# Nanobody mutations at an interface with a HigB family toxin

The target was a bacterial type II toxin-antitoxin system HigB family toxin.

Target sequence: MRIFFMRIVSRKAVREATAEHPEWGASLNAWYKIAKNADWKNFADVRNSWKNSDVVGRFVVFDISHNRCRLIATIKYKWRMVYIRRVLSHAEYDEEEWQKS

Starting nanobody, numbered sequentially: EVQLQASGGGLVQPGGSLRLSCAASGINIRFYTISWYRQAPGKQREVVATIGSFGRTKYQDSVEGRFTISRDMAKNTVYLQMNSLKPEDTAVYFCNAKSILDPSKQYWGQGTQVTVSS

Here is the predicted structure of the unmutated complex.
């Protein structure tokens, strides 16, 4: 059986988030390593790799660094692609949530 | 399939207390804004209390200080502790879930009746 690894688009997004928020660095890199070495066929596989995740609409959401960082991705399981769409601080997400509530 | 199961309503005397529960399945409440609404006969449904996905809370003026919204992540459940109940609090109470990541969708539980009788 072939092993298929996810392709993360892109490592640059993780590096930029880490540079802006060095305190997230270890947790974001842990997420990245798990994701790039995974063979995610469906969301159940994602949840098994990262417990604090869920599907919300068309996105998969990951809570990272004890809820200090929320990573929002789209995942194309057929093509083994993970697209990082947003990486938000707790404060940024919370403020957007309240303005729209 | 998303389900919100509201429970804990009942008949209580003025000044009494009730605790409502909203047990969620099919979503992880960690990623949702959860609100309690109420609707009295002949009135429009109104928001009573809200808890954001990071735990920030907001209350209707008429219940602030008497009601407390909280959640238990392990049980995937949101609570409304209602103290110092008044006849004006008599209504059917509903829980609601929504997320800024899917603004076209929200989920409603069935209601639970709260009756505060003199």

All structures and binding outcomes here are predictions drawn from modelled interfaces, not measurements.

## Contacts around target Y93 and E97

The first mutant combined T33S and I100R. In the starting design, the initial reference, T33 (CDR1) hydrogen-bonded to target E97, and I100 (CDR3) packed against target Y93, E96, E97 and K100. The result was a probable impairment. The pose shifted, S33 made no stable contact, R100 retained only Y93, and binder S53 lost its bonds to E97. Poorer coverage of this helix may explain the loss.

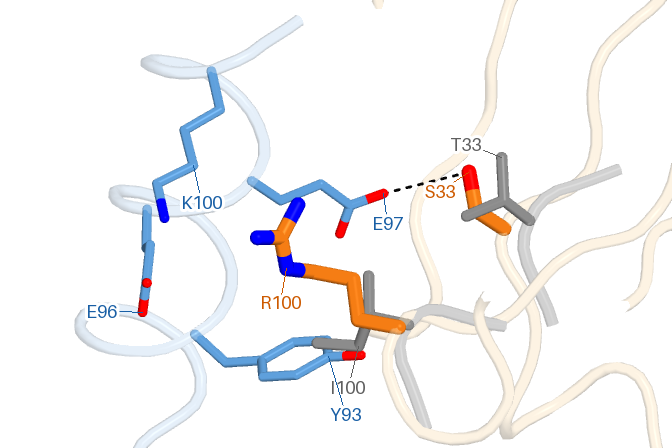
T33S and I100R near target Y93, E96, E97 and K100, with old side chains gray, new ones orange and target residues blue. Throughout, dashed lines are the polar contacts of just the one model drawn; some don't hold up in repeat predictions, and the text doesn't count them.

S53Y and R56S altered CDR2, where S53 hydrogen-bonded to target R70 and E97, and R56 formed salt bridges with target D94 and E95 while resting on W98. Relative to the reference, predicted association was far weaker. Y53 packed on R70 and Y93 without the serine's bonds, and S56 only hydrogen-bonded to D94, suggesting that added bulk could not replace the polar network.

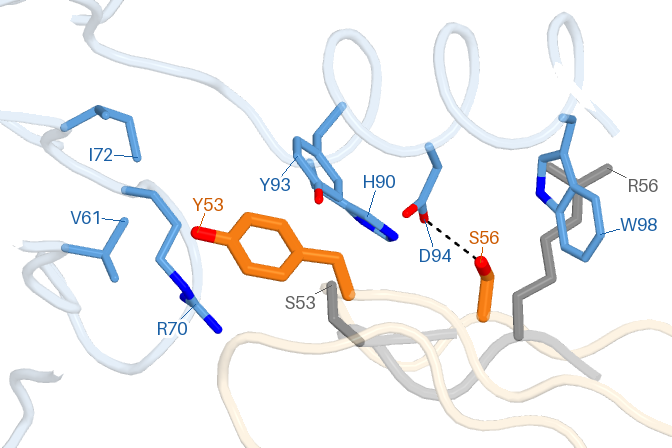
S53Y and R56S with target R70, Y93, D94 and W98.

F54Y was paired with S99R. F54 (CDR2) lay against target N67, R70, H90, Y93 and D94, whereas S99 (CDR3) grazed target V56 and Y93. The pair was expected to weaken the complex greatly. No reliable binding mode emerged, so contacts could not explain the result.

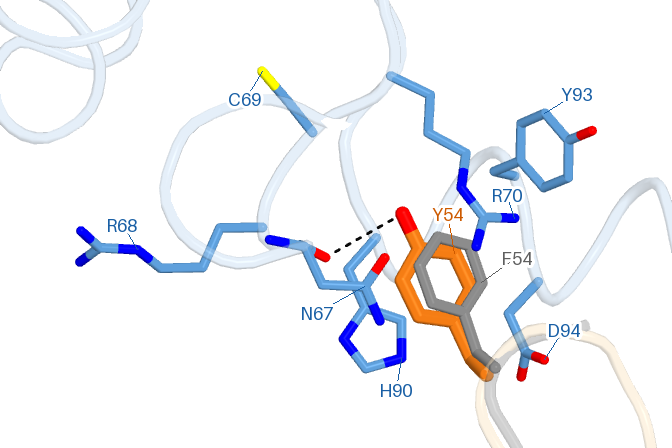
F54Y among target N67, R70, H90, Y93 and D94.

## The target strands and their margins

S99F and D102S replaced the lightly engaged S99 and a CDR3 aspartate that touched target G57. A large impairment was predicted. F99 reached target V56, F59, V61 and I72, and S102 skimmed F59, but binder R30 lost its hydrogen bonds and approached the like-charged target R70. The new packing may have come at CDR1's expense.

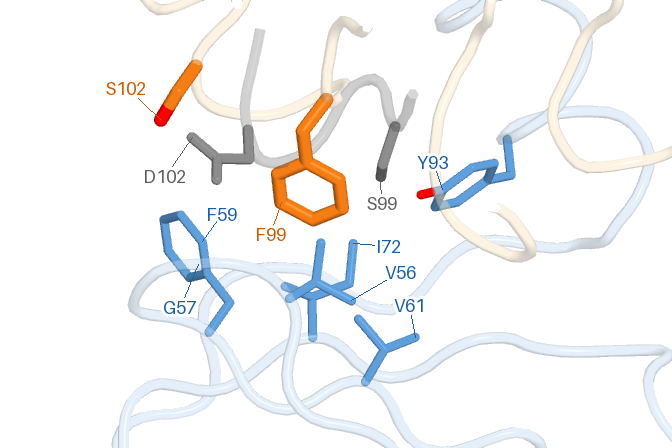
S99F and D102S beside target V56, G57, F59, V61 and I72.

R30V came with K58R. R30 (CDR1) formed a salt bridge with target D63 and hydrogen bonds to target N67 and, through its backbone, R70; K58 (CDR2) rested on target W98. Modelled association fell below the reference. V30 kept only the backbone bond, and R58 still touched W98. Valine may suit this polar margin poorly, although its effect was not isolated.

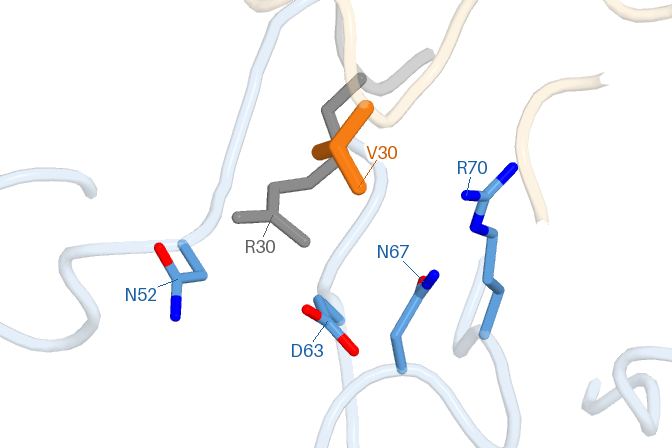
R30V near target D63, N67 and R70.

R56K and L101I changed the arginine bridging target D94 and E95 and the CDR3 leucine lying on target V56, V61, I72 and Y93. The complex was expected to remain about as strong, and the reference was retained. K56 kept only W98, while I101 preserved the leucine's contacts and added F59. Either the salt bridges mattered little or other gains offset them.

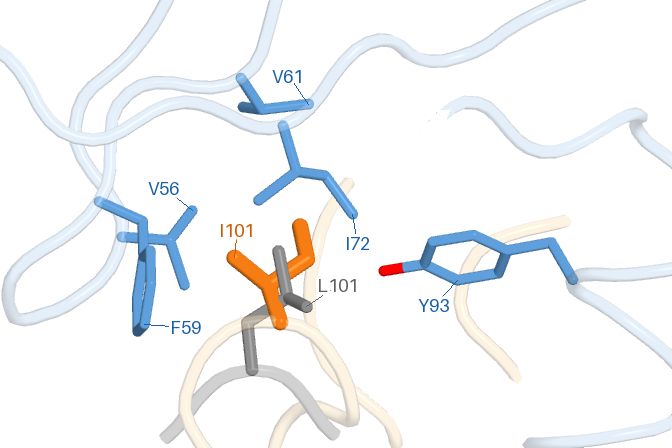
L101I against target V56, F59, V61, I72 and Y93.

F31Y added a hydroxyl to the CDR1 ring that contacted target N52, S53, D54, V61, D63 and R70. This was a probable impairment. In a shifted pose, Y31 hydrogen-bonded to D54 and packed on D54, V56 and V61, while binder N28 and Y32 lost contacts. The hydroxyl seemed difficult to accommodate without disturbing the loop.

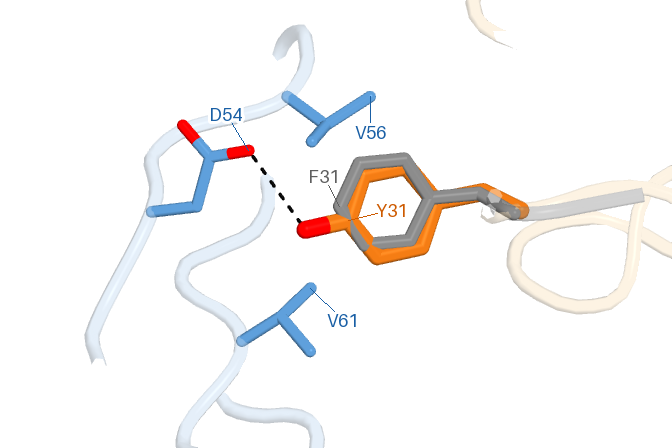
F31Y with target D54, V56 and V61, the old binder laid onto the new pose.

I100G removed the side chain covering target Y93, E96, E97 and K100, while L101I again changed its neighbour on the hydrophobic patch. Predicted association was weaker than the reference. G100 scarcely reached E97 and K100, whereas I101 kept most of the leucine's packing. Since L101I had appeared in a neutral mutant, the glycine was the likelier cause.

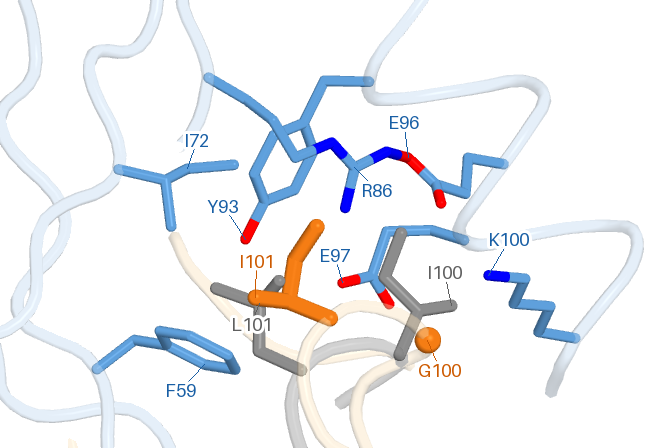
I100G and L101I near target F59, I72, Y93, E96, E97 and K100.

F31G removed the ring seated between target D54, V61 and R70. It was expected to weaken the complex severely. The model found no dependable pose, consistent with the ring acting as an anchor.

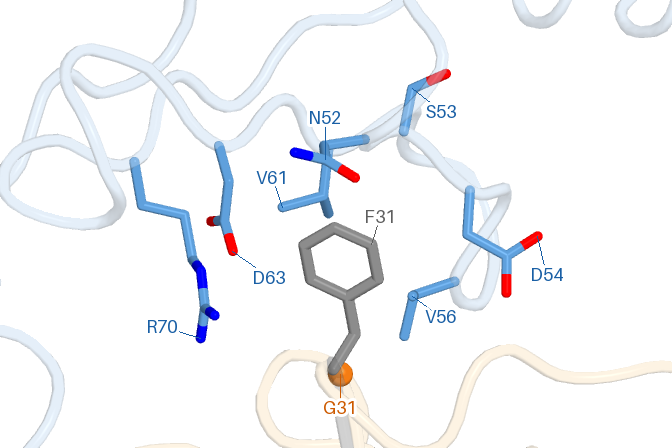
F31G near target D54, V61, D63 and R70, laid onto the reference pose.

F31L made the same position aliphatic, and K98R changed a CDR3 lysine that brushed target S101. Together they gave a large predicted impairment. The pose was again unresolved. Leucine may be an inadequate substitute for the flat ring, though K98R could have contributed.

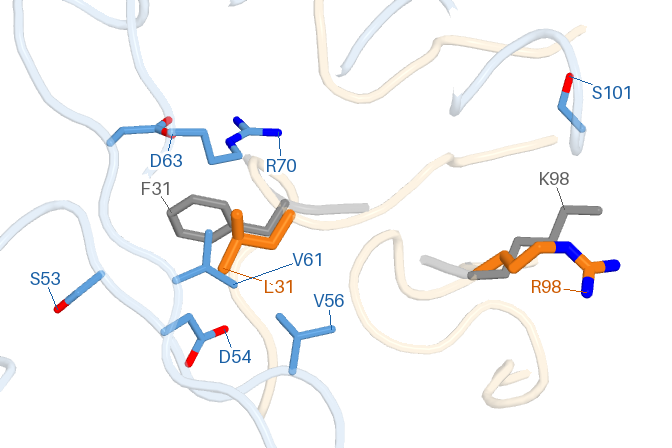
F31L and K98R near target D54, V61, R70 and S101, laid onto the reference pose.

## The acidic C-terminal helix

G52D replaced a CDR2 glycine in marginal contact with target E97. Modelled association dropped far below the reference. D52 sat close to target D94, and binder S53 lost its hydrogen bonds to E97. Charge repulsion, perhaps with crowding, was the likely cause.

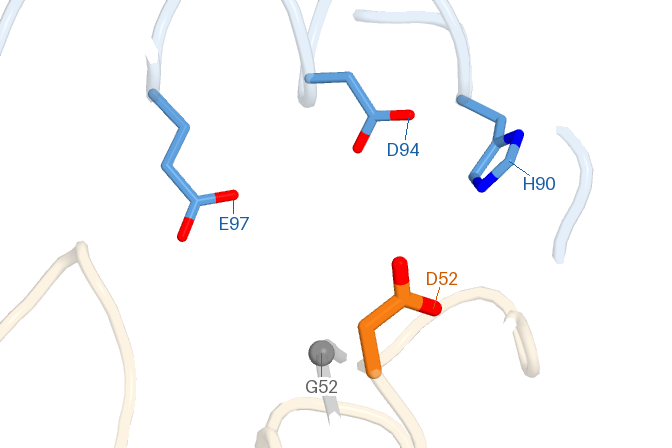
G52D near target H90, D94 and E97.

I100Y placed an aromatic ring where isoleucine had packed on target Y93, E96, E97 and K100. It was expected to strengthen the complex and became the reference. Y100 kept all these partners and added a hydrogen bond to E96. A broad ring with a polar tip apparently suited this surface, which arginine and glycine had covered poorly.

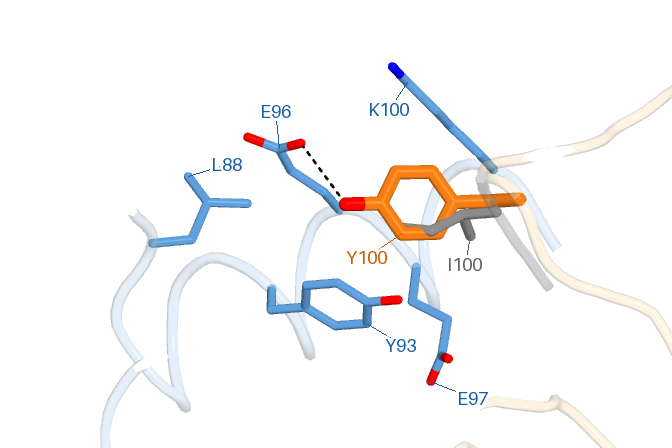
I100Y against target Y93, E96, E97 and K100.

In this background, R56Y and S99W replaced the arginine paired with target D94 and E95 and the serine near target V56 and Y93. The predicted impairment was large. Y56 exchanged its salt bridges for contacts with target E97, W98 and S101. W99 packed on target V56, F59 and V61 and hydrogen-bonded to Y93, while binder L101 lost V56 and Y93. The tryptophan may have competed with its neighbour for the same patch.

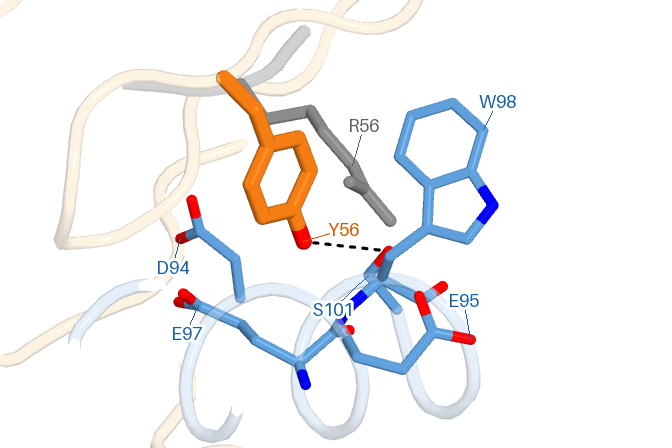
R56Y near target D94, E95, E97, W98 and S101.

## CDR1 and the interface edges

N28Q and R30S were made together. N28 had touched target D54 and bonded to it through the backbone, while R30 engaged target D63 and R70. Predicted association was stronger than the reference, and both mutations were carried forward. The longer Q28 kept D54 and reached target R47 and the backbone of target S53, and binder Y32 gained a bond to the backbone of target V55. S30 retained the backbone bond to R70. Closer attachment along the strand probably outweighed the lost D63 salt bridge.

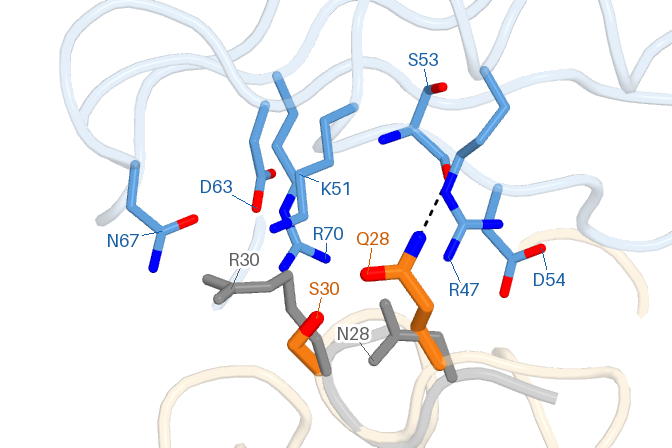
N28Q and R30S near target R47, S53, D54, D63 and R70.

F31Y was then combined with Y32N, changing both the ring over target V61 and the tyrosine holding target V55 and V56. The pair was expected to weaken the complex. Y31 hydrogen-bonded to target D63 and the backbones of target N52 and S53, but N32 abandoned V55 and V56 and merely grazed target E97. The new bonds apparently did not compensate, and either mutation could have been responsible.

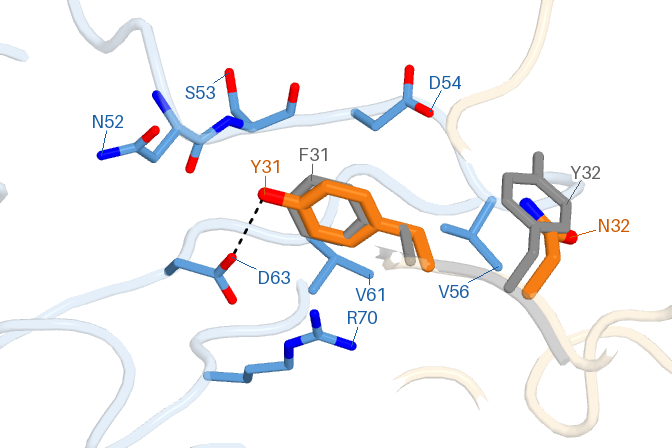
F31Y and Y32N near target N52, S53, V56, V61 and D63.

T33Y and K105A replaced the threonine bonded to target E97 and a CDR3 lysine with no persistent target contact. This probable improvement became the reference. Y33 gave up the hydrogen bond but packed on target E97, W98 and S101. A105 touched target V56, and binder D102 gained a salt bridge with target R58 and packing on F59. Wider coverage at both edges plausibly helped, although the contributions could not be separated.

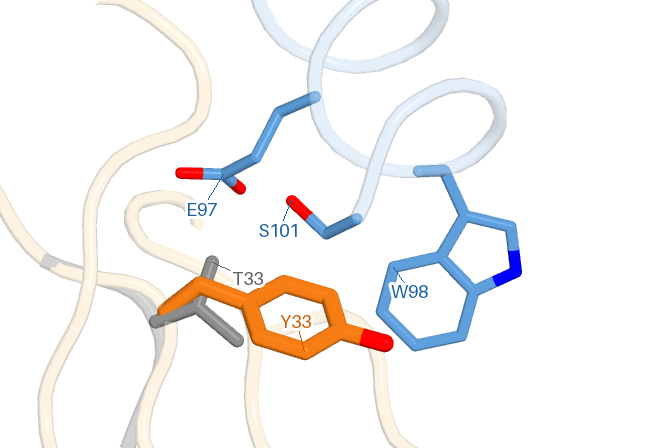
T33Y against target E97, W98 and S101.

## What the predictions favor

The best design carried N28Q, R30S, T33Y, I100Y and K105A. Its interface was modelled with confidence, and its predicted binding far exceeded that of the start.

Final sequence: EVQLQASGGGLVQPGGSLRLSCAASGIQISFYYISWYRQAPGKQREVVATIGSFGRTKYQDSVEGRFTISRDMAKNTVYLQMNSLKPEDTAVYFCNAKSYLDPSAQYWGQGTQVTVSS

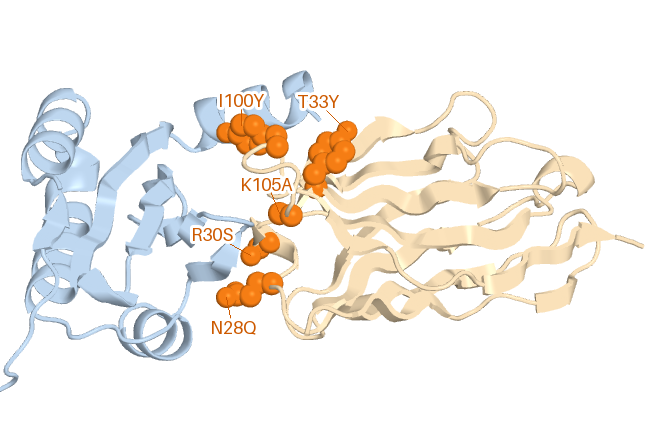
The final complex, with the target pale blue, the binder pale orange and side chains differing from the start as orange spheres.

On the target's strands, the predictions favored phenylalanine at binder position 31 and leucine, or possibly isoleucine, at 101 against target V56, F59 and I72. Binder Q28, S30 and Y32 supplied hydrogen bonds around this core, D102 paired with target R58, and a small A105 rested on target V56.

On the C-terminal helix, they favored tyrosine at binder position 100 and, in combination with K105A, at 33. Binder S53 linked target R70 and E97, F54 covered target H90 and Y93, and basic side chains at 56 and 58 rested on target W98.

They argued against replacing F31, introducing an acid at binder position 52 beside target D94, or placing glycine or arginine at 100. Bulky residues at 53 and 99 were also disfavored, although these were tested only alongside other mutations. Added contacts tended to help when the existing anchors stayed in place.